# Nanobody replacements on a CBS domain surface

How does a small antibody domain hold a surface where serines and an asparagine sit beside small greasy patches and charges of both signs? Greasy side chains must find the patches, while polar ones must repay the target's hydrogen-bonding groups for the water they give up.

The target is a CBS domain-containing protein from Chloroflexota, possibly only one domain of it. The binder is a nanobody, numbered sequentially along its chain. All structures and binding effects here are computed estimates, and only experiments could confirm them.

Target sequence: MEVLMNYHLTAQEIMQTEIASISGNASVREAVLAMRYNGTRSLLVFLSDDTKTYGIISYTDVVHKVLAEGKDASQVLVRSIATIPAHTILADTTIQYIAQVFREHNIGHAPVLDEKHRVIGVVSMTDLITEGISEPE

Starting nanobody, the first template: EVQLQASGGGLVQPGGSLRLSCAASGIDLSFNVLSWYRQAPGKQREVVATITVDGNTYYQDSVEGRFTISRDMAKNTVYLQMNSLKPEDTAVYFCNAENIFKFGNNYWGQGTQVTVSS

Predicted structure:
């Protein structure tokens, strides 16, 4: 049958709601273990010295900035490779606009904020594709 | 109740040494990244030294080779040995413990003043 384009769906409707985090002062090795422990490919990054700013670290950051550089993950701090501040998405942002933000900032993951600017989830390129392009029922 | 008790600050001449201590109670440090931060007047608080859960250490460039972070898990205490102190090291020093798996498990000690002046 025909493919359905779900451009009307919002970040809140497609996002992953289980949010795991890591200290920016942890090692990248510890972050990878935390990602595996929590079953996630990204972590919200907190800075103990700046509670209003947060980042995000993903498998892509680890691959590009640690593995591709031949570094030892136990010798690299999360804050040195994470995206800080993280680029954020509002909960009511639709798939098309999320994709435009991802393209503009060259990112694959973003924290999703509610109307009070609290983090309620993380949306990824995988979420956009999986939810934005669906098969007929 | 979780408490981090920092001590060991003081007034010292350039080139001198101090050892800061931070004793923890009410928390098991086993799953915590332990750090020393400092804040000079009018400056943002900055990380100085970190020891990870794996026991690896990291230092701000300006203190590497002069400062040593260590921990004694039997005493539930983290230390900062500061050697070859310089006037620019003058700041309030804070210890921090942060659980790497749990958001919100982030604890700060009270500051201890370090002053390096002639």
């Amino acid at each position: 049958m025909e493919v359905l384009m779900n451009y009307h769906l919002t970040a809140q409707e497609i996002m992953q709601t289980e949010i795991a985090s890591i200290s920016g002062n942890a090692s990248v090795r510890e972050a990878v273990l935390a990602m595996r422990y929590n079953g996630t490919r990204s972590l919200l990054v907190f800075l103990s010295d700046d509670t209003k700013t947060y980042g995000i670290i993903s498998y892509t950051d680890v691959v590009h900035k640690v593995l591709a550089e031949g570094k030892d993950a136990s010798q690299v701090l999360v804050r040195s490779i994470a995206t800080i501040p993280a680029h954020t998405i509002l909960a009511d942002t639709t798939i098309q606009y999320i994709a435009q933000v991802f393209r503009e900032h060259n990112i694959g993951h973003a924290p999703v904020l509610d109307e009070k600017h609290r983090v309620i989830g993380v949306v990824s390129m995988t979420d956009l594709i999986t939810e934005g392009i669906s098969e007929p029922e | 109740e979780v408490q981090l008790q920092a001590s060991g600050g003081g007034l010292v001449q350039p080139g001198g040494s101090l050892r800061l201590s931070c004793a923890a109670s009410g928390i098991d440090l086993s799953f915590n990244v332990l750090s020393w931060y400092r804040q000079a007047p009018g400056k943002q608080r900055e990380v100085v030294a970190t020891i990870t859960v794996d026991g690896n250490t990291y230092y701000q460039d300006s203190v590497e080779g002069r400062f040593t972070i260590s921990r004694d898990m039997a005493k539930n205490t983290v230390y900062l040995q500061m050697n070859s102190l310089k006037p620019e090291d003058t700041a309030v020093y804070f210890c921090n413990a942060e659980n790497i798996f749990k958001f919100g498990n982030n604890y700060w000690g009270q500051g201890t003043q370090v002053t390096v002046s002639s």

The starting nanobody has no reliably modelled pose, so its contacts are unknown at first.

## Thr52Ser and Tyr58Asp

What happens when two CDR2 residues change, Thr52 losing a methyl group and Tyr58 trading its ring for a negative charge? Neither old residue has a known contact.

The candidate ranks lower, and the template stays. No dependable pose emerges here either. Losing the aromatic ring may hurt, but the pair is not separated.

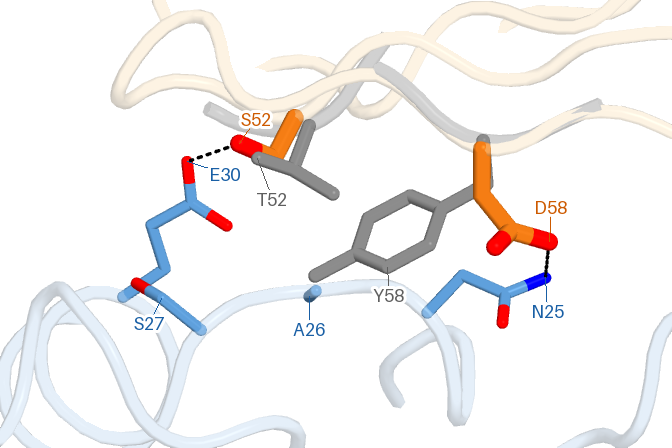
Thr52Ser and Tyr58Asp, old side chains gray and new ones orange, near target Asn25, Ala26, Ser27 and Glu30 in blue, with the old binder laid onto the new pose. Throughout, dashed lines are the polar contacts of just the one model drawn; some don't hold up in repeat predictions, and the text doesn't count them.

## Ser35Thr, Thr52Val and Tyr58His

Can CDR1 residue 35 take a methyl group while CDR2 gains Val52 and His58? The template still offers no contacts to compare.

The ranking is essentially unchanged, so the template stays. The pose remains unsettled. Histidine keeps an aromatic ring at 58, which may be why this swap is tolerated.

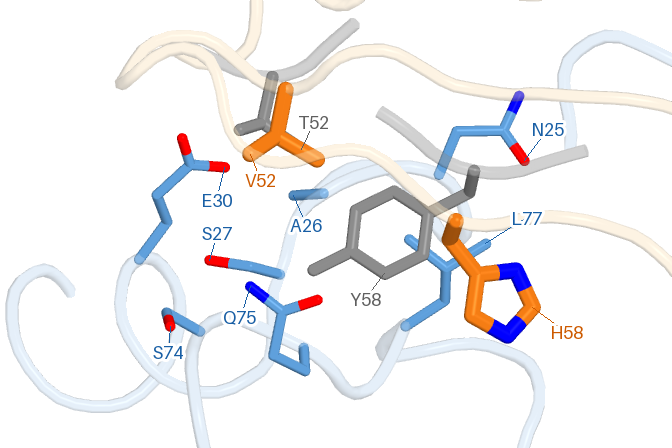
Ser35Thr is part of this candidate; the close-up shows Thr52Val and Tyr58His with target Asn25, Ala26, Ser27, Glu30, Ser74, Gln75 and Leu77.

## Asp54Gln and Asn96Ser

Does CDR2 need the charge of Asp54, and CDR3 the amide of Asn96? The first replacement keeps polarity but drops the charge; the second shortens the side chain. Their old contacts are unresolved.

By the score, this candidate is inferior, and the template is kept. With no trustworthy pose, the lost negative charge is only a possible reason.

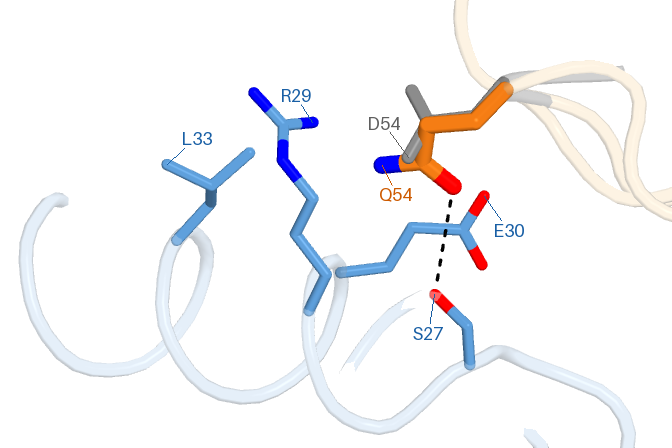
Asp54Gln with target Ser27, Arg29, Glu30 and Leu33.

## Val53Gly and Ile100Met

What if Val53 in CDR2 loses its side chain and Ile100 in CDR3 becomes the more flexible methionine? Again, no earlier contacts are known.

Predicted affinity barely moves, and the template stays. The pose is still undefined, so nothing explains the tie.

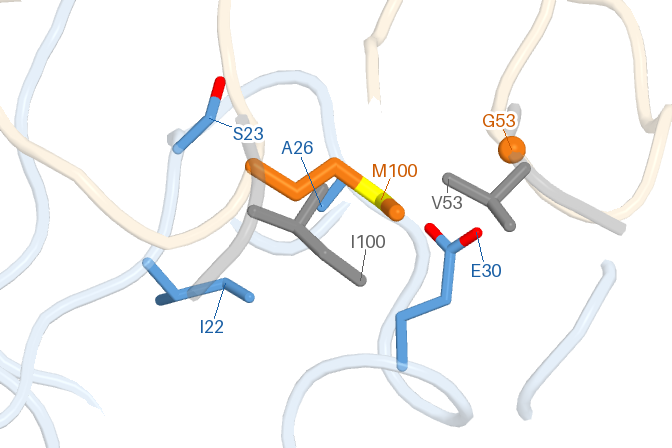
Val53Gly and Ile100Met with target Ile22, Ser23, Ala26 and Glu30.

## Asp54Val and Glu98Met

Can greasy side chains stand in for two acids, Asp54 in CDR2 and Glu98 in CDR3? What either acid touches is not yet known.

The candidate ranks lower than the template, which remains. Two negative charges vanish together, a plausible cost, though no clear pose shows where it falls.

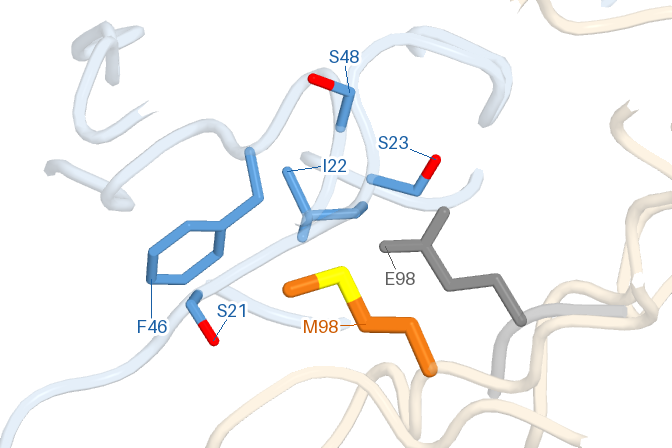
Glu98Met with target Ser21, Ile22, Ser23, Phe46 and Ser48.

## Asn56Pro, Ile100Leu and Phe101Tyr

What do a stiffer CDR2 residue, a reshaped greasy side chain and an added hydroxyl do together? The old residues have no resolved contacts.

This candidate is superior by the score and becomes the template. A usable pose now appears. Leu100 rests against target Ile22, Ala26 and Glu30 and shares a backbone-to-backbone hydrogen bond with Ser23. Tyr101 covers Ile22 and Ala34, while its backbone hydrogen-bonds to Ser21. Pro56 only grazes Ser74 and Gln75. Greasy contact probably helps, but credit cannot be divided among the three.

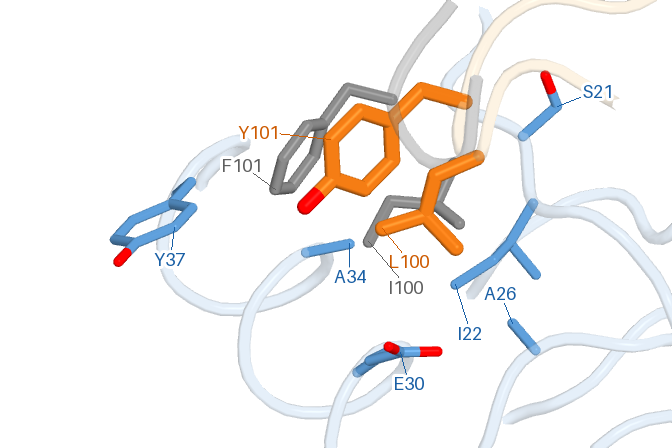
Ile100Leu and Phe101Tyr with target Ser21, Ile22, Ala26, Glu30, Ala34 and Tyr37.

## Glu98Leu and Asn99Met

Could CDR3 be greasier? Glu98 hydrogen-bonds to target Ser23 and Ser48 and lies against Ser23 and Phe46; Asn99 lightly meets Ser23 and Phe46.

Predicted affinity decreases sharply, and the template stays. The reliable pose is lost. Leucine's side chain cannot replace glutamate's hydrogen bonds to the serines, a likely part of the cost.

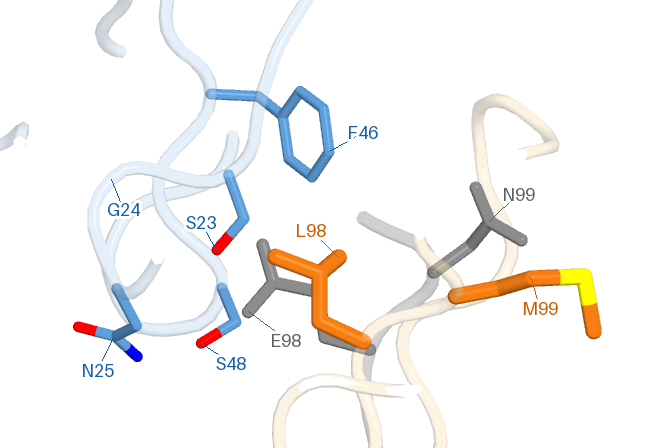
Glu98Leu and Asn99Met, laid onto the earlier design's pose, with target Ser23, Gly24, Asn25, Phe46 and Ser48.

## Thr52Pro and Leu100Ile

Is the shape of residue 100 important, and can Thr52 become proline? Thr52 has only light contact with target Asn25, Ala26, Ser27 and Glu30, while Leu100 fills the spot by Ile22, Ala26 and Glu30.

The candidate ranks lower; the template holds. Its pose is no longer dependable. Isoleucine is as greasy as leucine but branches differently, so shape may matter, unless proline is to blame.

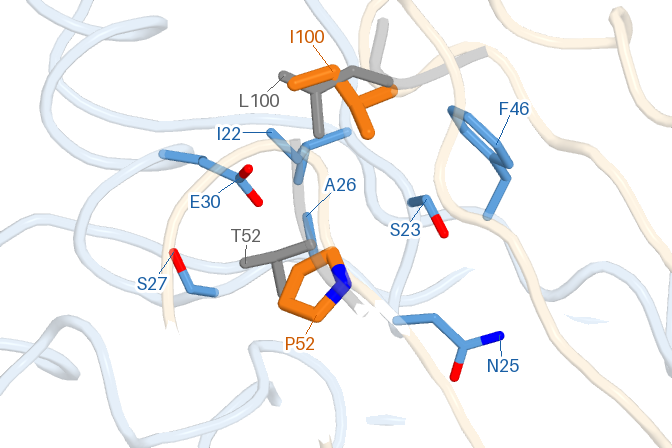
Thr52Pro and Leu100Ile with target Ile22, Ser23, Asn25, Ala26, Ser27, Glu30 and Phe46.

## Thr52Trp and Leu100Asn

What if position 52 becomes large and aromatic while position 100 becomes polar? The old contacts are those just described.

By the score it is far inferior, so the template remains. No solid pose survives. Asparagine is poorly suited to greasy contact with Ile22 and Ala26, though the bulky tryptophan may contribute.

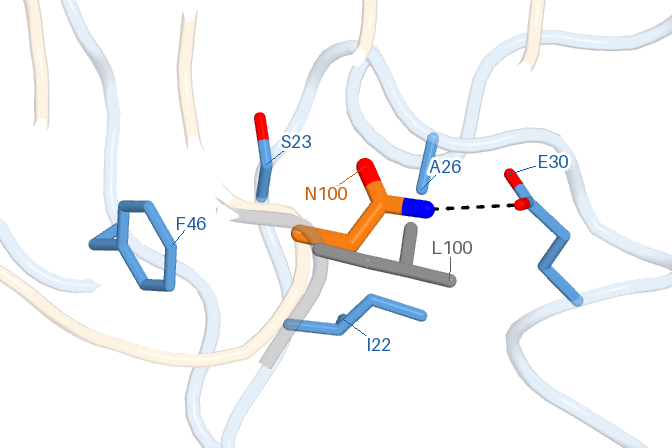
Leu100Asn with target Ile22, Ser23, Ala26, Glu30 and Phe46.

## Val33Ile and Phe103Glu

Can CDR1 gain a carbon while CDR3 swaps an aromatic ring for an acid? Val33 lies against target Asn25, and Phe103 against Phe46.

The candidate ranks higher and is the new template. Ile33 reaches Ala26 as well as Asn25; Glu103 touches Phe46 and Tyr54. Elsewhere, Glu98 gains a hydrogen bond to Asn25 but loses its packing on Ser23 and Phe46, and Asn106 bonds to the backbone of Ser48. The added polar contacts may help, with the credit shared.

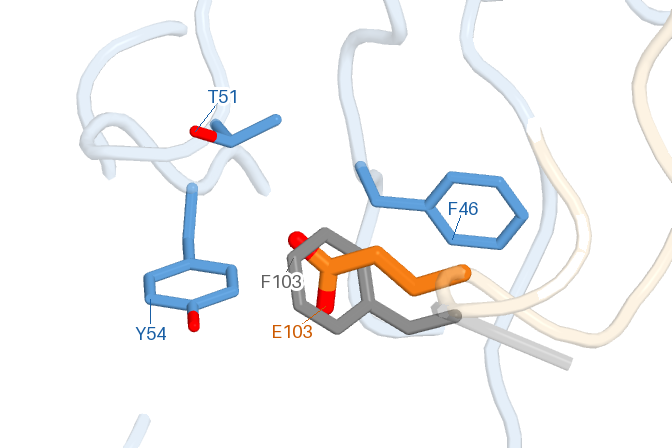
Phe103Glu with target Phe46, Thr51 and Tyr54.

## Ile33Thr and Glu103Trp

What if those two positions reverse character, with 33 more polar and 103 aromatic? Ile33 covers target Asn25 and Ala26; Glu103 meets Phe46 and Tyr54.

Predicted affinity decreases strongly, and the template is unchanged. The pose dissolves. Threonine offers less greasy surface and tryptophan drops the acid's charge; either could be responsible.

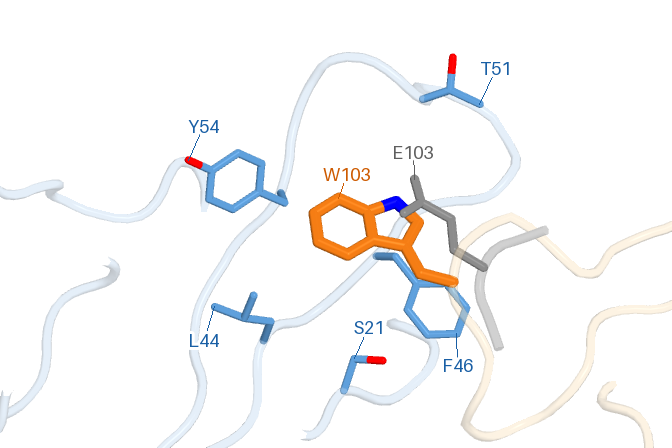
Glu103Trp with target Ser21, Leu44, Phe46, Thr51 and Tyr54.

## Tyr58Asp and Glu103Pro

Can an acid at 58 exploit a nearby arginine while proline replaces Glu103? Tyr58 packs against target Leu77, and Glu103 against Phe46 and Tyr54.

The candidate ranks much lower, leaving the template in place. Asp58 does form a salt bridge with Arg79 and still touches Leu77, but Pro103 keeps only Phe46, and Asn106 loses its contacts with Ser48. The new salt bridge evidently does not offset the other changes.

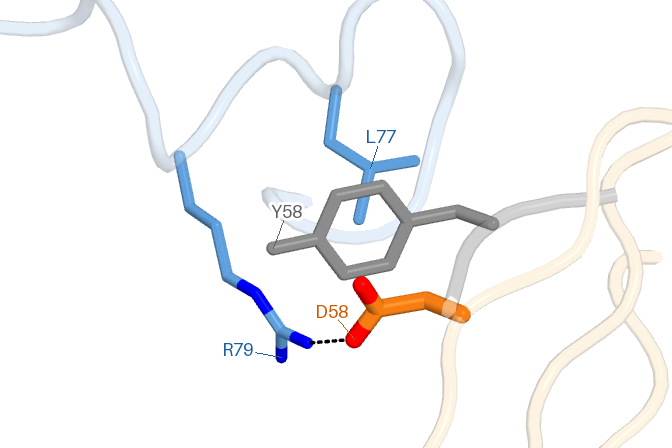
Tyr58Asp with target Leu77 and Arg79.

## Thr50Gln, Glu98Tyr and Leu100Phe

Is there room for three larger side chains? Thr50 brushes target Asn25, Glu98 hydrogen-bonds to Ser23, Asn25 and Ser48, and Leu100 sits by Ile22, Ala26 and Glu30.

It is far inferior by the score, and the template stays. No reliable contacts remain. Added bulk and the loss of glutamate's charge are both plausible causes.

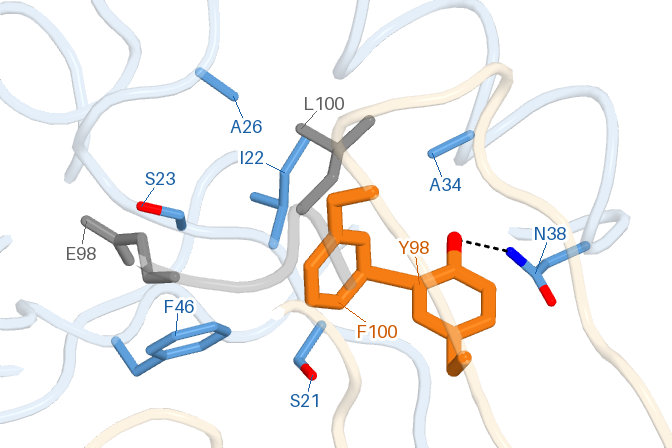
Glu98Tyr and Leu100Phe with target Ser21, Ile22, Ser23, Ala26, Ala34, Asn38 and Phe46.

## Ser35Trp and Val53Asp

Can a large ring at 35 and an acid at 53 add grip? Ser35 lightly touches target Asn25, and Val53 lightly touches Glu30.

Predicted affinity falls steeply; the template remains. Trp35 covers Asn25 more fully, but Tyr37 loses its hydrogen bond to Ser48 and its contact with Asp49, and Leu100 leaves Ile22. Tryptophan's size may disturb these neighbors, while Asp53 puts like charge near Glu30.

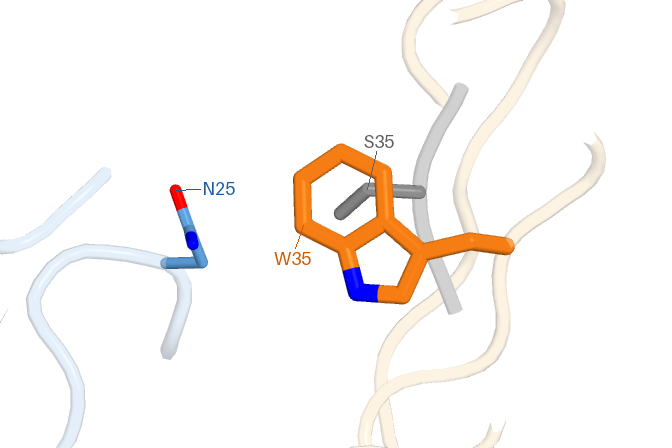
Ser35Trp with target Asn25.

## Ile33Leu and Thr52Ser

Does a differently branched residue 33 suit the site, alongside a smaller residue 52? Ile33 packs on target Asn25 and Ala26; Thr52 has slight contact with Asn25, Ser27 and Glu30.

The candidate ranks higher and becomes the template. Yet Leu33 keeps only Asn25, and Ser52 only a light touch on Glu30. Tyr101 gains contact with Ile22 as Leu100 gives it up. These contacts do not explain the gain.

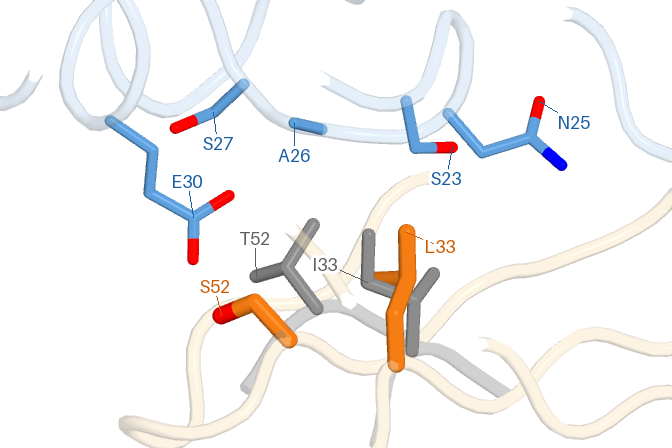
Ile33Leu and Thr52Ser with target Ser23, Asn25, Ala26, Ser27 and Glu30.

## Val53Gly and Pro56Ala

How much does CDR2 depend on two residues with little contact? Val53 only skims target Glu30, and Pro56 has no lasting contact.

By the score, the candidate is much inferior, so the template stays. Gly53 gains a backbone hydrogen bond to Glu30, but Tyr37 loses its hydrogen bonds to Asn25 and Ser48 and its contact with Asp49. Both replacements can make the loop more flexible, a possible indirect cause.

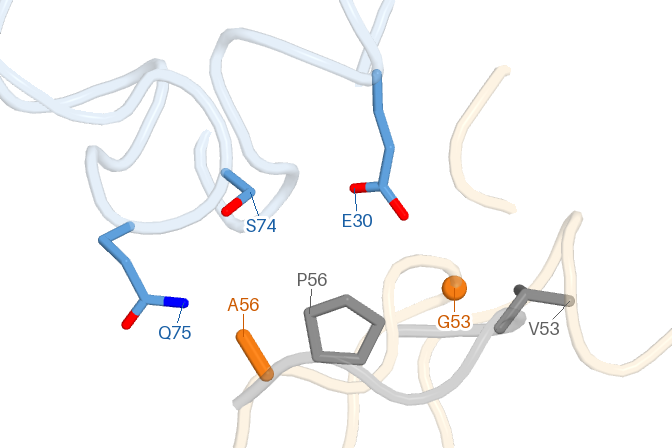
Val53Gly and Pro56Ala with target Glu30, Ser74 and Gln75.

## Thr50Asp and Tyr101Thr

What if position 50 gains a charge and position 101 loses its ring? Thr50 packs on target Asn25; Tyr101 covers Ile22 and Ala34, with a backbone hydrogen bond to Ser21.

The candidate ranks far lower, and the template is retained. The pose is lost. Threonine cannot supply tyrosine's broad aromatic surface, though Asp50 may also do harm.

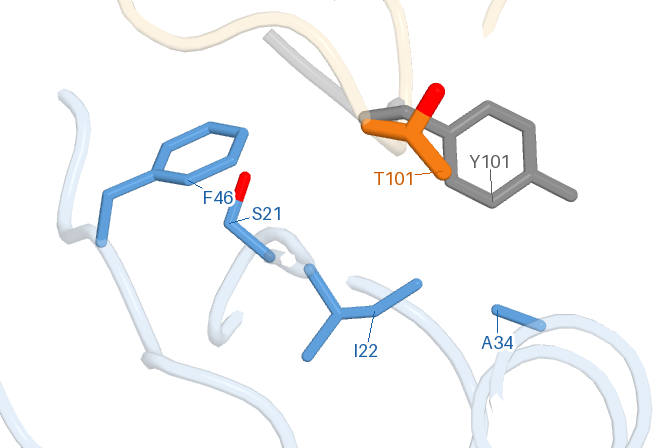
Tyr101Thr with target Ser21, Ile22, Ala34 and Phe46.

## Ser35Lys and Thr50Tyr

Can longer side chains at 35 and 50 reach new partners? Ser35 lightly touches target Asn25, where Thr50 also packs.

Predicted affinity decreases greatly, so the template stands. Lys35 does hydrogen-bond to Ser48, Tyr50 reaches Leu77, and Asp54 and Pro56 gain contacts with Glu30 and Ser74. Tyr37, however, loses Asn25, Ser48 and Asp49. Bulk near the center may displace it, making new contacts a poor trade.

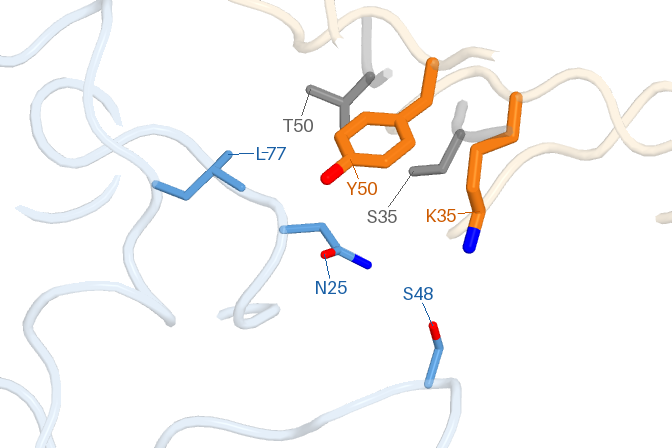
Ser35Lys and Thr50Tyr with target Asn25, Ser48 and Leu77.

## The best design and what this target wants

Which sequence is best overall? It is the template from Ile33Leu and Thr52Ser, which ranks far higher than the starting nanobody, with moderate confidence in its modelled interface.

Final nanobody: EVQLQASGGGLVQPGGSLRLSCAASGIDLSFNLLSWYRQAPGKQREVVATISVDGPTYYQDSVEGRFTISRDMAKNTVYLQMNSLKPEDTAVYFCNAENLYKEGNNYWGQGTQVTVSS

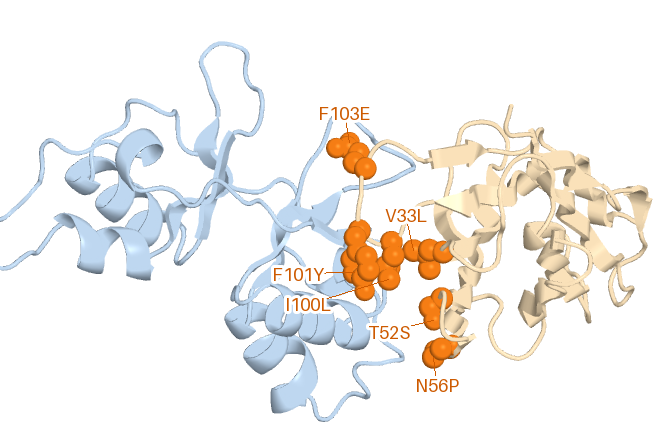
The whole final complex, target pale blue and binder pale orange, with side chains that differ from the start as orange spheres.

What do the predictions favor? In CDR3, they favor leucine at 100 beside target Ala26 and Glu30, and an aromatic residue at 101 over Ile22 and Ala34. Glutamate suits 98, where it hydrogen-bonds to Ser23 and Asn25, and 103, where it meets Phe46 and Tyr54. Every replacement tried at 98 ranks lower, though always with a partner.

Elsewhere, a greasy, medium-sized residue fits 33, and small residues fit 35 and 50, beside Asn25. An aromatic residue seems preferable at 58, near Leu77. Asp54 is worth keeping: it pairs with Arg29 despite nearby Glu30, and both replacements tried there rank lower.

Tyr37, Asn106 and Trp108 gather around Ser48, with Tyr37 and Trp108 also touching Asp49. They are never replaced, so their own worth is untested, but several low-ranking candidates lose the contacts of Tyr37 or Asn106.

What is best avoided? The predictions disfavor bulk at 35 and 50, polar residues at 100, and trading Glu98 for a greasy or aromatic side chain. Because the replacements come in groups, these remain leanings rather than rules.